# A nanobody against a Streptomyces glyoxalase/bleomycin resistance protein/dioxygenase

Target sequence: MARMETNRADDIGGGCGADEEVIPVLRVADAAVAVAWYARLGFVQQWEHRFEPGLPVFTEVARGRVRLFLSEHMGDARPDTLVHLRVTDLDAVAAEFGAEPEEQPWGRETELRDPDGNRLRVGSVDG

Starting nanobody: DVQLVESGGGLVQAGGSLRLSCAASGFTFSDYAMYWGRQAPGKGREWVSGIDDDDSDTAYASSVKGRFTISRDNAKNTLYLQMNNLKPEDTALYYCVKVDRIGYSRYNPPKYIYYWGQGTQVTVSS

The predicted pose of the binder on its target:
Amino acid sequence: MARMETNRADDIGGGCGADEEVIPVLRVADAAVAVAWYARLGFVQQWEHRFEPGLPVFTEVARGRVRLFLSEHMGDARPDTLVHLRVTDLDAVAAEFGAEPEEQPWGRETELRDPDGNRLRVGSVDG
Amino acid sequence: DVQLVESGGGLVQAGGSLRLSCAASGFTFSDYAMYWGRQAPGKGREWVSGIDDDDSDTAYASSVKGRFTISRDNAKNTLYLQMNNLKPEDTALYYCVKVDRIGYSRYNPPKYIYYWGQGTQVTVSS
């Protein structure tokens, strides 16, 4: 049985209008492989969708409020996309990937490549 | 009035080669990613290969990778599939596919519209 939930904050600024966001779409060849890789960065798969059996997958991975779409569809995104990611646990991320963050004028960061060549420049929120 | 007309199918011995063509009309071919799909007897449809609008990105199902090559000629509005080292498992009706993406919503997957040609039969005998 489907359960519909509605915003119950009507007397708190009418539910504060819609929150705007940007969700990058990354080109991936194999969504299952990509999801496993992004899990090492602390992302958790939220849902996946295949429009027919045998067709490409579209999926979302999220870490806190950070959301990424991963698409096996051609034409949704180009390979080798660059995304900056600011995290609270840069040292833990760097250790997981065997990376050494480098000092930049804006803070410490390291660049990671996912299995499809997308680049994540990972820095600290407290920079 | 999207039209996708496949050709080049036929009967071939295992280990042989075929080249499929798809003549596209009714849309600006060079603006769209294109796919080959197939349907084997008694099975559902599956994608085989895809190519972006300027052929800078290609993808292949694992079952055909290394044997099939997708390409396109935007000047001729034609999509191609070179099929080498064919196996009986490749026997299927092969379709040219145009995919339109019509949008995302915050909590729903994107919507895609798939346009399929009539297909060209490939039969691989052992």

The site on this glyoxalase-family protein combined a nonpolar patch around Phe51, Leu55 and Phe58, a stretch carrying His73, Met74 and Asp76, and two basic residues, Arg27 and Arg78. The binder's CDR3 and framework covered the patch, CDR1 met Met74, and an acidic CDR2 faced the arginines.

All structures and binding outcomes here were computed, not measured. Numbering runs sequentially along each chain, without an antibody scheme, and all substitutions were in the binder.

## CDR2 and CDR3 around target His73 to Arg78

With D52N/I102V/Y107D/K111R, recognition of the target was predicted to improve over the start. Binder position 52 exchanged a salt bridge to target Arg78 for packing on Met74, while the new CDR3 residues made no steady contact. The contacts did not clearly explain the gain. All four substitutions were carried forward.

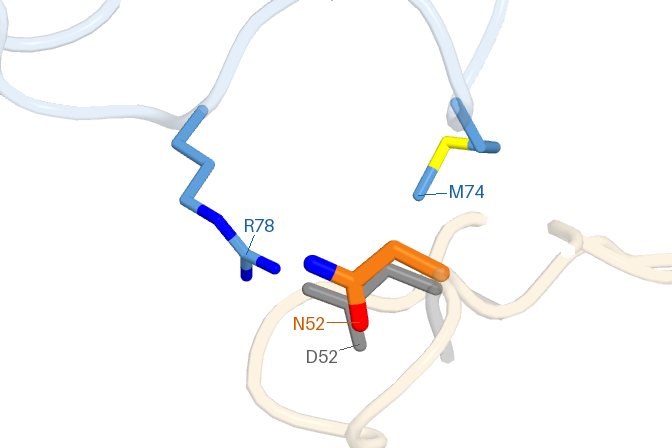
D52N is shown beside target Met74 and Arg78, with the old side chain gray, the new one orange and target residues blue. Here and below, any dashes link polar atoms that lie close in one sampled model; the text counts only contacts that most of the models share.

The predicted consequence of T58I/Y112H was strengthened binding. Binder His112 kept the tyrosine's packing on target Phe58, His73 and Asp76 and its hydrogen bond to Asp76, and added one to His73. Imidazole can both donate and accept hydrogen bonds, which may suit these neighbors. Binder Ile58 only grazed the target, although its share was not isolated. Both were kept.

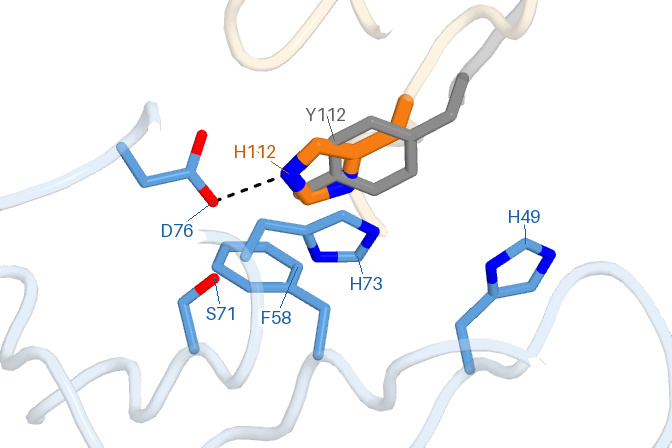
Y112H is shown among target Phe58, His73 and Asp76.

When V99T/H112Y was introduced into the best design so far, modelled binding weakened. The restored tyrosine lacked the hydrogen bond to target His73, and binder Thr99 lost valine's light touch on that same residue. Either loss could have mattered, and neither substitution was retained.

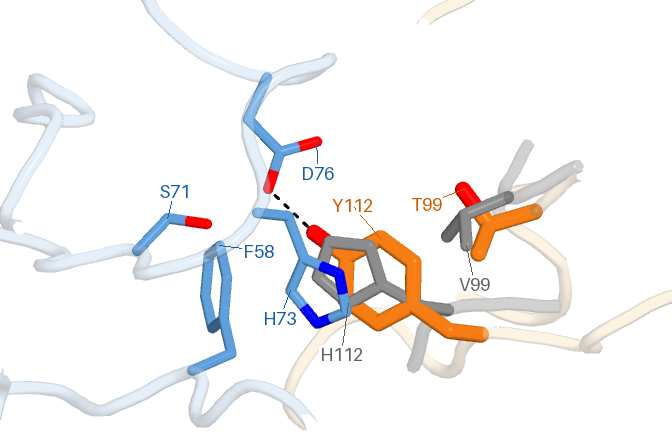
V99T/H112Y is shown near target Phe58, His73 and Asp76.

For D54W/D57Y/I58W/H112Y, the computed verdict was strongly unfavorable. The pose shifted, and salt bridges disappeared from binder positions 53 and 54 to target Arg78 and from position 57 to target Arg27. New hydrogen bonds from binder Tyr57 to target Arg27 and binder Tyr112 to target Asn7 apparently could not compensate.

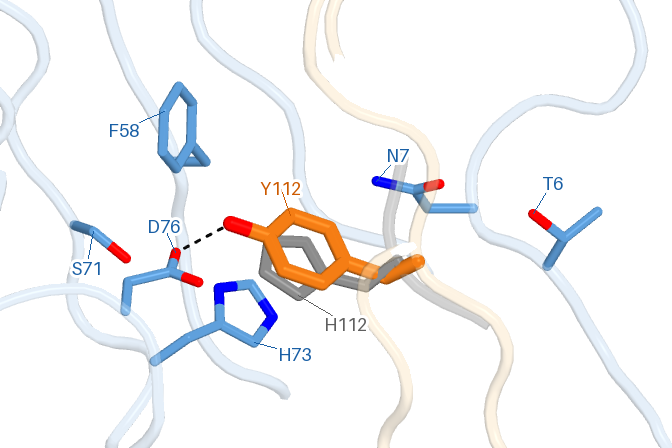
H112Y is shown near target Asn7, Phe58, His73 and Asp76, with the old binder laid onto the new pose.

The A59L/V99Y mutant showed poorer predicted binding. Binder Leu59 settled against target Met74, and binder Tyr99 formed hydrogen bonds to that residue's backbone and to target Asp76. However, hydrogen bonds from binder Trp47 to target Gly54 and binder His112 to target His73 were lost, suggesting that the added bulk disturbed the fit elsewhere.

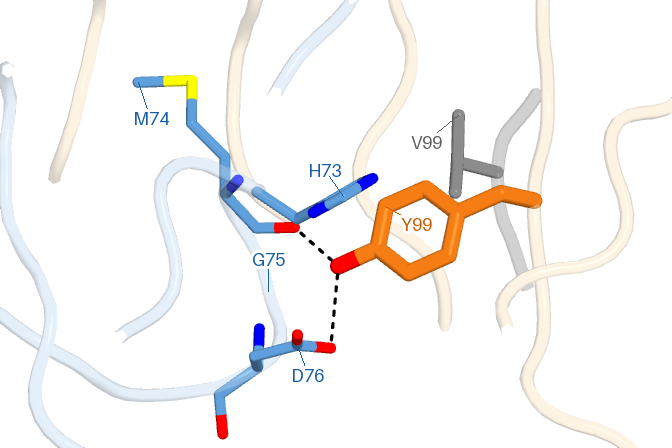
V99Y is shown beside target His73, Met74, Gly75 and Asp76.

With N52Y/P109A/H112V, recognition was expected to deteriorate sharply. Binder Val112 could not form histidine's hydrogen bonds and no longer reached target Phe58, while binder Ala109 lost contact with target Trp47. Binder Tyr52 gained packing, but the salt bridge from binder Asp57 to target Arg27 broke.

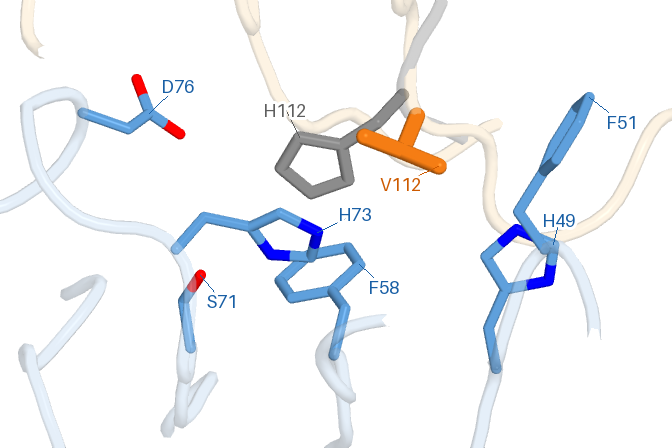
H112V is shown among target His49, Phe58, His73 and Asp76.

## CDR1 and the contacts surrounding target Met74

The modelled consequence of Y35H/V99I was stronger binding. Binder position 35 traded a hydrogen bond to the backbone of target Met74 for packing on that residue. Binder Ile99 rested against target His73, which valine had only brushed. Closer packing may have outweighed the loss of binder His112's hydrogen bond to target His73. Both substitutions were carried forward.

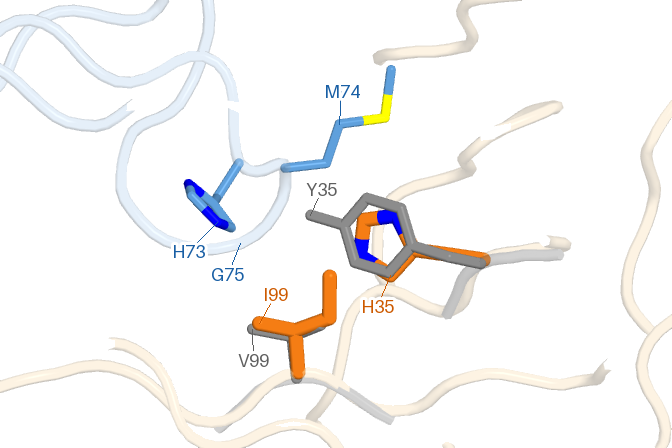
Y35H/V99I is shown beside target His73, Met74 and Gly75.

When D57E/Y104N/P110A was introduced, predicted binding was essentially unchanged. Binder Glu57 preserved the salt bridge to target Arg27, and binder Ala110 still lay against target Trp47 and Phe58. Binder position 104 gave up only marginal contacts. The best design so far stayed as it was.

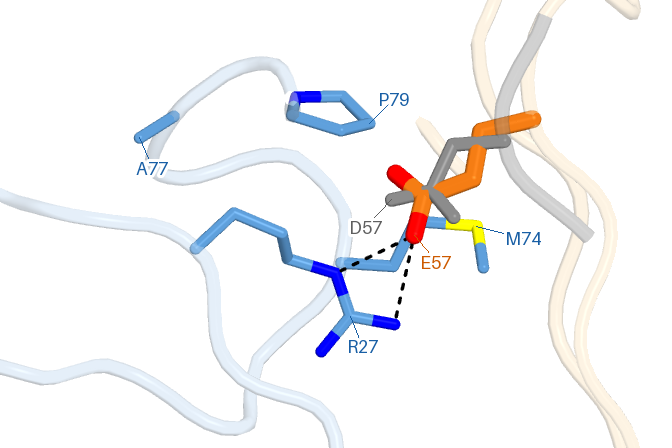
D57E is shown near target Arg27, Met74 and Pro79.

## Target Arg78, Asp76 and the nonpolar patch

For D54N/H112A, the predicted verdict was strongly unfavorable. Neutral Asn54 in the binder lost the salt bridge to target Arg78, and binder Ser56 lost its hydrogen bond there. Binder Ala112 met target Phe51 in place of Phe58, His73 and Asp76. Both regions suffered together, so the cost could not be divided.

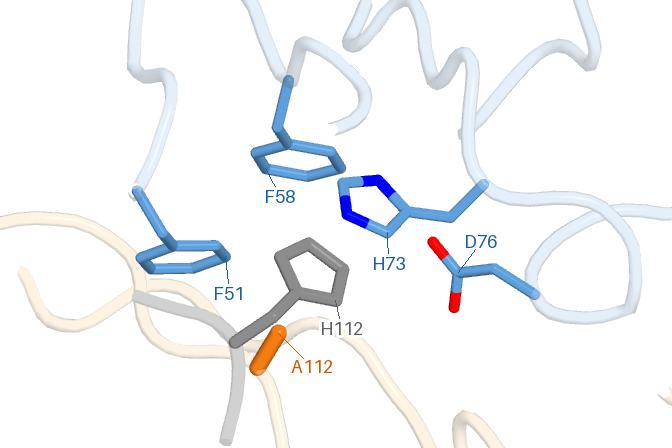
H112A is shown among target Phe51, Phe58, His73 and Asp76.

The G50L/D53T/P110W/Y114F mutant showed far poorer computed binding. It could not be placed reliably on the target, so its contacts were unknown. Crowding at binder positions 50 and 110 was one possible cause, and removal of the groups that had bonded to target Arg78 and His73 was another.

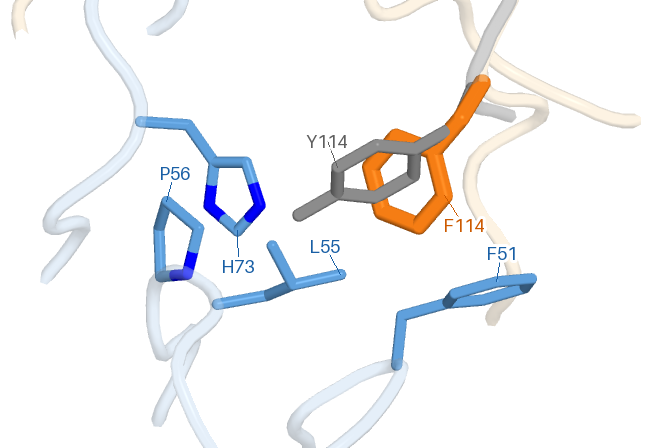
Y114F is shown near target Phe51, Leu55 and His73, with the mutant laid onto the earlier design's pose.

With N52G/D54Y, recognition was predicted to deteriorate greatly. Binder position 52 had made only light contacts, whereas Tyr54 forfeited the salt bridge to target Arg78, again taking binder Ser56's hydrogen bond with it. This pointed to the lost charge, although glycine might also have loosened the loop.

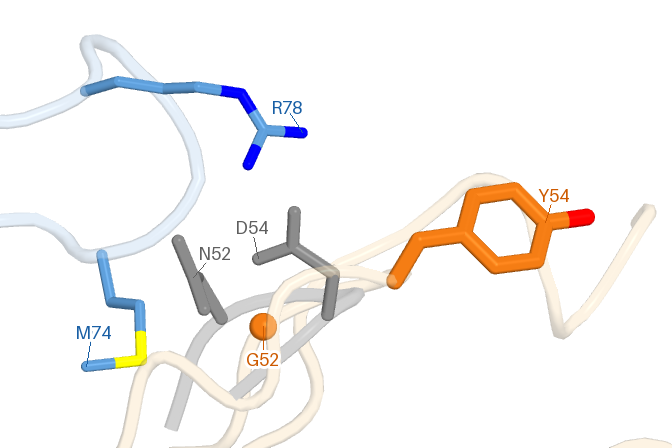
N52G/D54Y is shown beside target Met74 and Arg78.

The computed consequence of I51L/Y114W was greatly weakened binding. Binder position 51 remained marginal to the interface. Binder Trp114 packed more widely than tyrosine but lost the hydrogen bond to target His73, and binder Pro110 came away from target Phe58. The larger ring may have fitted poorly.

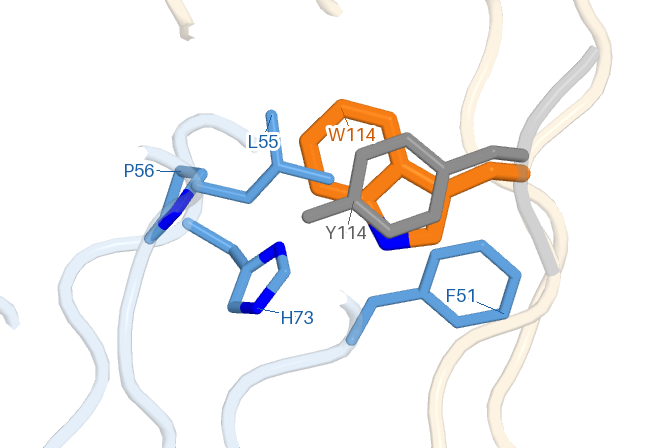
Y114W is shown among target Phe51, Leu55, Pro56 and His73.

When R101P/G103S/I113N was introduced into the best design so far, predicted binding improved. None of the new residues made firm contact, but neighboring binder Val102 gained packing and a backbone hydrogen bond to target Asp76, while some packing elsewhere was lost. A change in CDR3 shape was a plausible explanation. All three were kept.

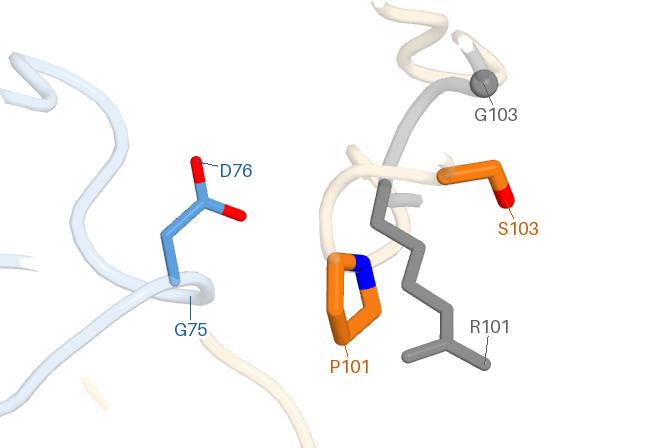
R101P/G103S is shown near target Gly75 and Asp76.

For N52S/P110T/Y114D, the modelled verdict was strongly unfavorable. Binder Asp114 lost tyrosine's contacts with target Phe51, Leu55 and His73 and brought a negative charge near target Glu52, whose salt bridge to binder Arg45 disappeared. Binder Thr110 also lost proline's packing on target Trp47 and Phe58.

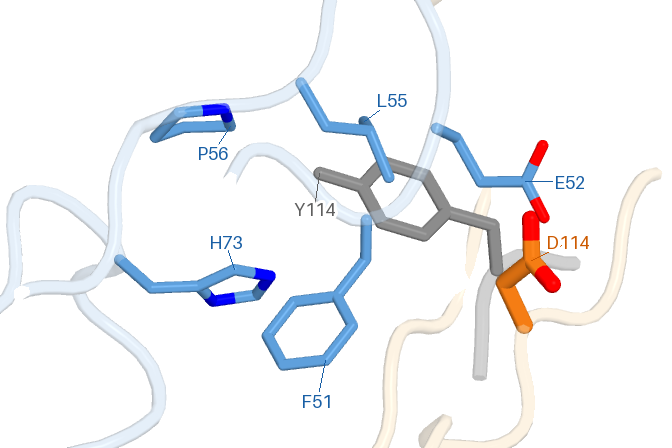
Y114D is shown among target Phe51, Glu52, Leu55 and His73.

The I51L/D54Y/R106E/H112S mutant showed much poorer predicted binding. Binder positions 53, 54 and 56 released target Arg78, and binder Ser112 bonded to target His49 instead of His73 and Asp76. New salt bridges from binder Asp55 to target Arg78 and binder Glu106 to target Arg67 seemed insufficient, and that glutamate also lay near target Glu21.

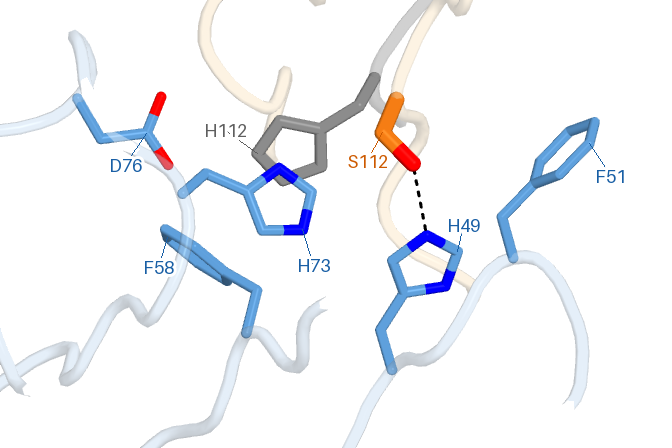
H112S is shown among target His49, Phe58, His73 and Asp76.

## The whole interface

The overall best design carried Y35H/D52N/T58I/V99I/R101P/I102V/G103S/Y107D/K111R/Y112H/I113N. Its interface was modelled confidently, and it was predicted to bind far better than the start.

Final sequence: DVQLVESGGGLVQAGGSLRLSCAASGFTFSDYAMHWGRQAPGKGREWVSGINDDDSDIAYASSVKGRFTISRDNAKNTLYLQMNNLKPEDTALYYCVKIDPVSYSRDNPPRHNYYWGQGTQVTVSS

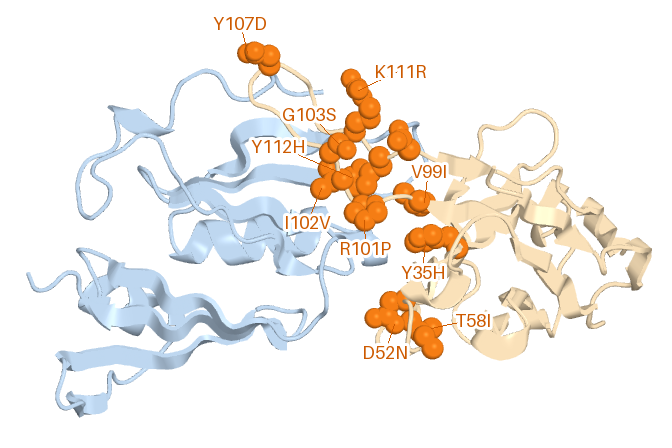
The final complex is shown with the target pale blue, the binder pale orange and side chains that differ from the start as orange spheres.

The predictions favored an acidic CDR2, with binder Asp53, Asp54 and Ser56 around target Arg78, and a carboxylate at binder position 57 facing target Arg27. In CDR3, they favored histidine at 112 against target Phe58, His73 and Asp76, tyrosine at 114 across target Phe51, Leu55 and His73, and a compact nonpolar residue at 110. Binder framework residues Arg45, Trp47 and Trp116 held the target loop from Glu52 to Pro56, although they were never varied. Binder His35 with Ile99, and Pro101 with Ser103 and Asn113, were favored as sets.

The predictions disfavored mutants that neutralized binder Asp54, replaced His112 or Tyr114, or put tyrosine at 99. Because every mutant combined substitutions, these preferences for individual positions remained inferences.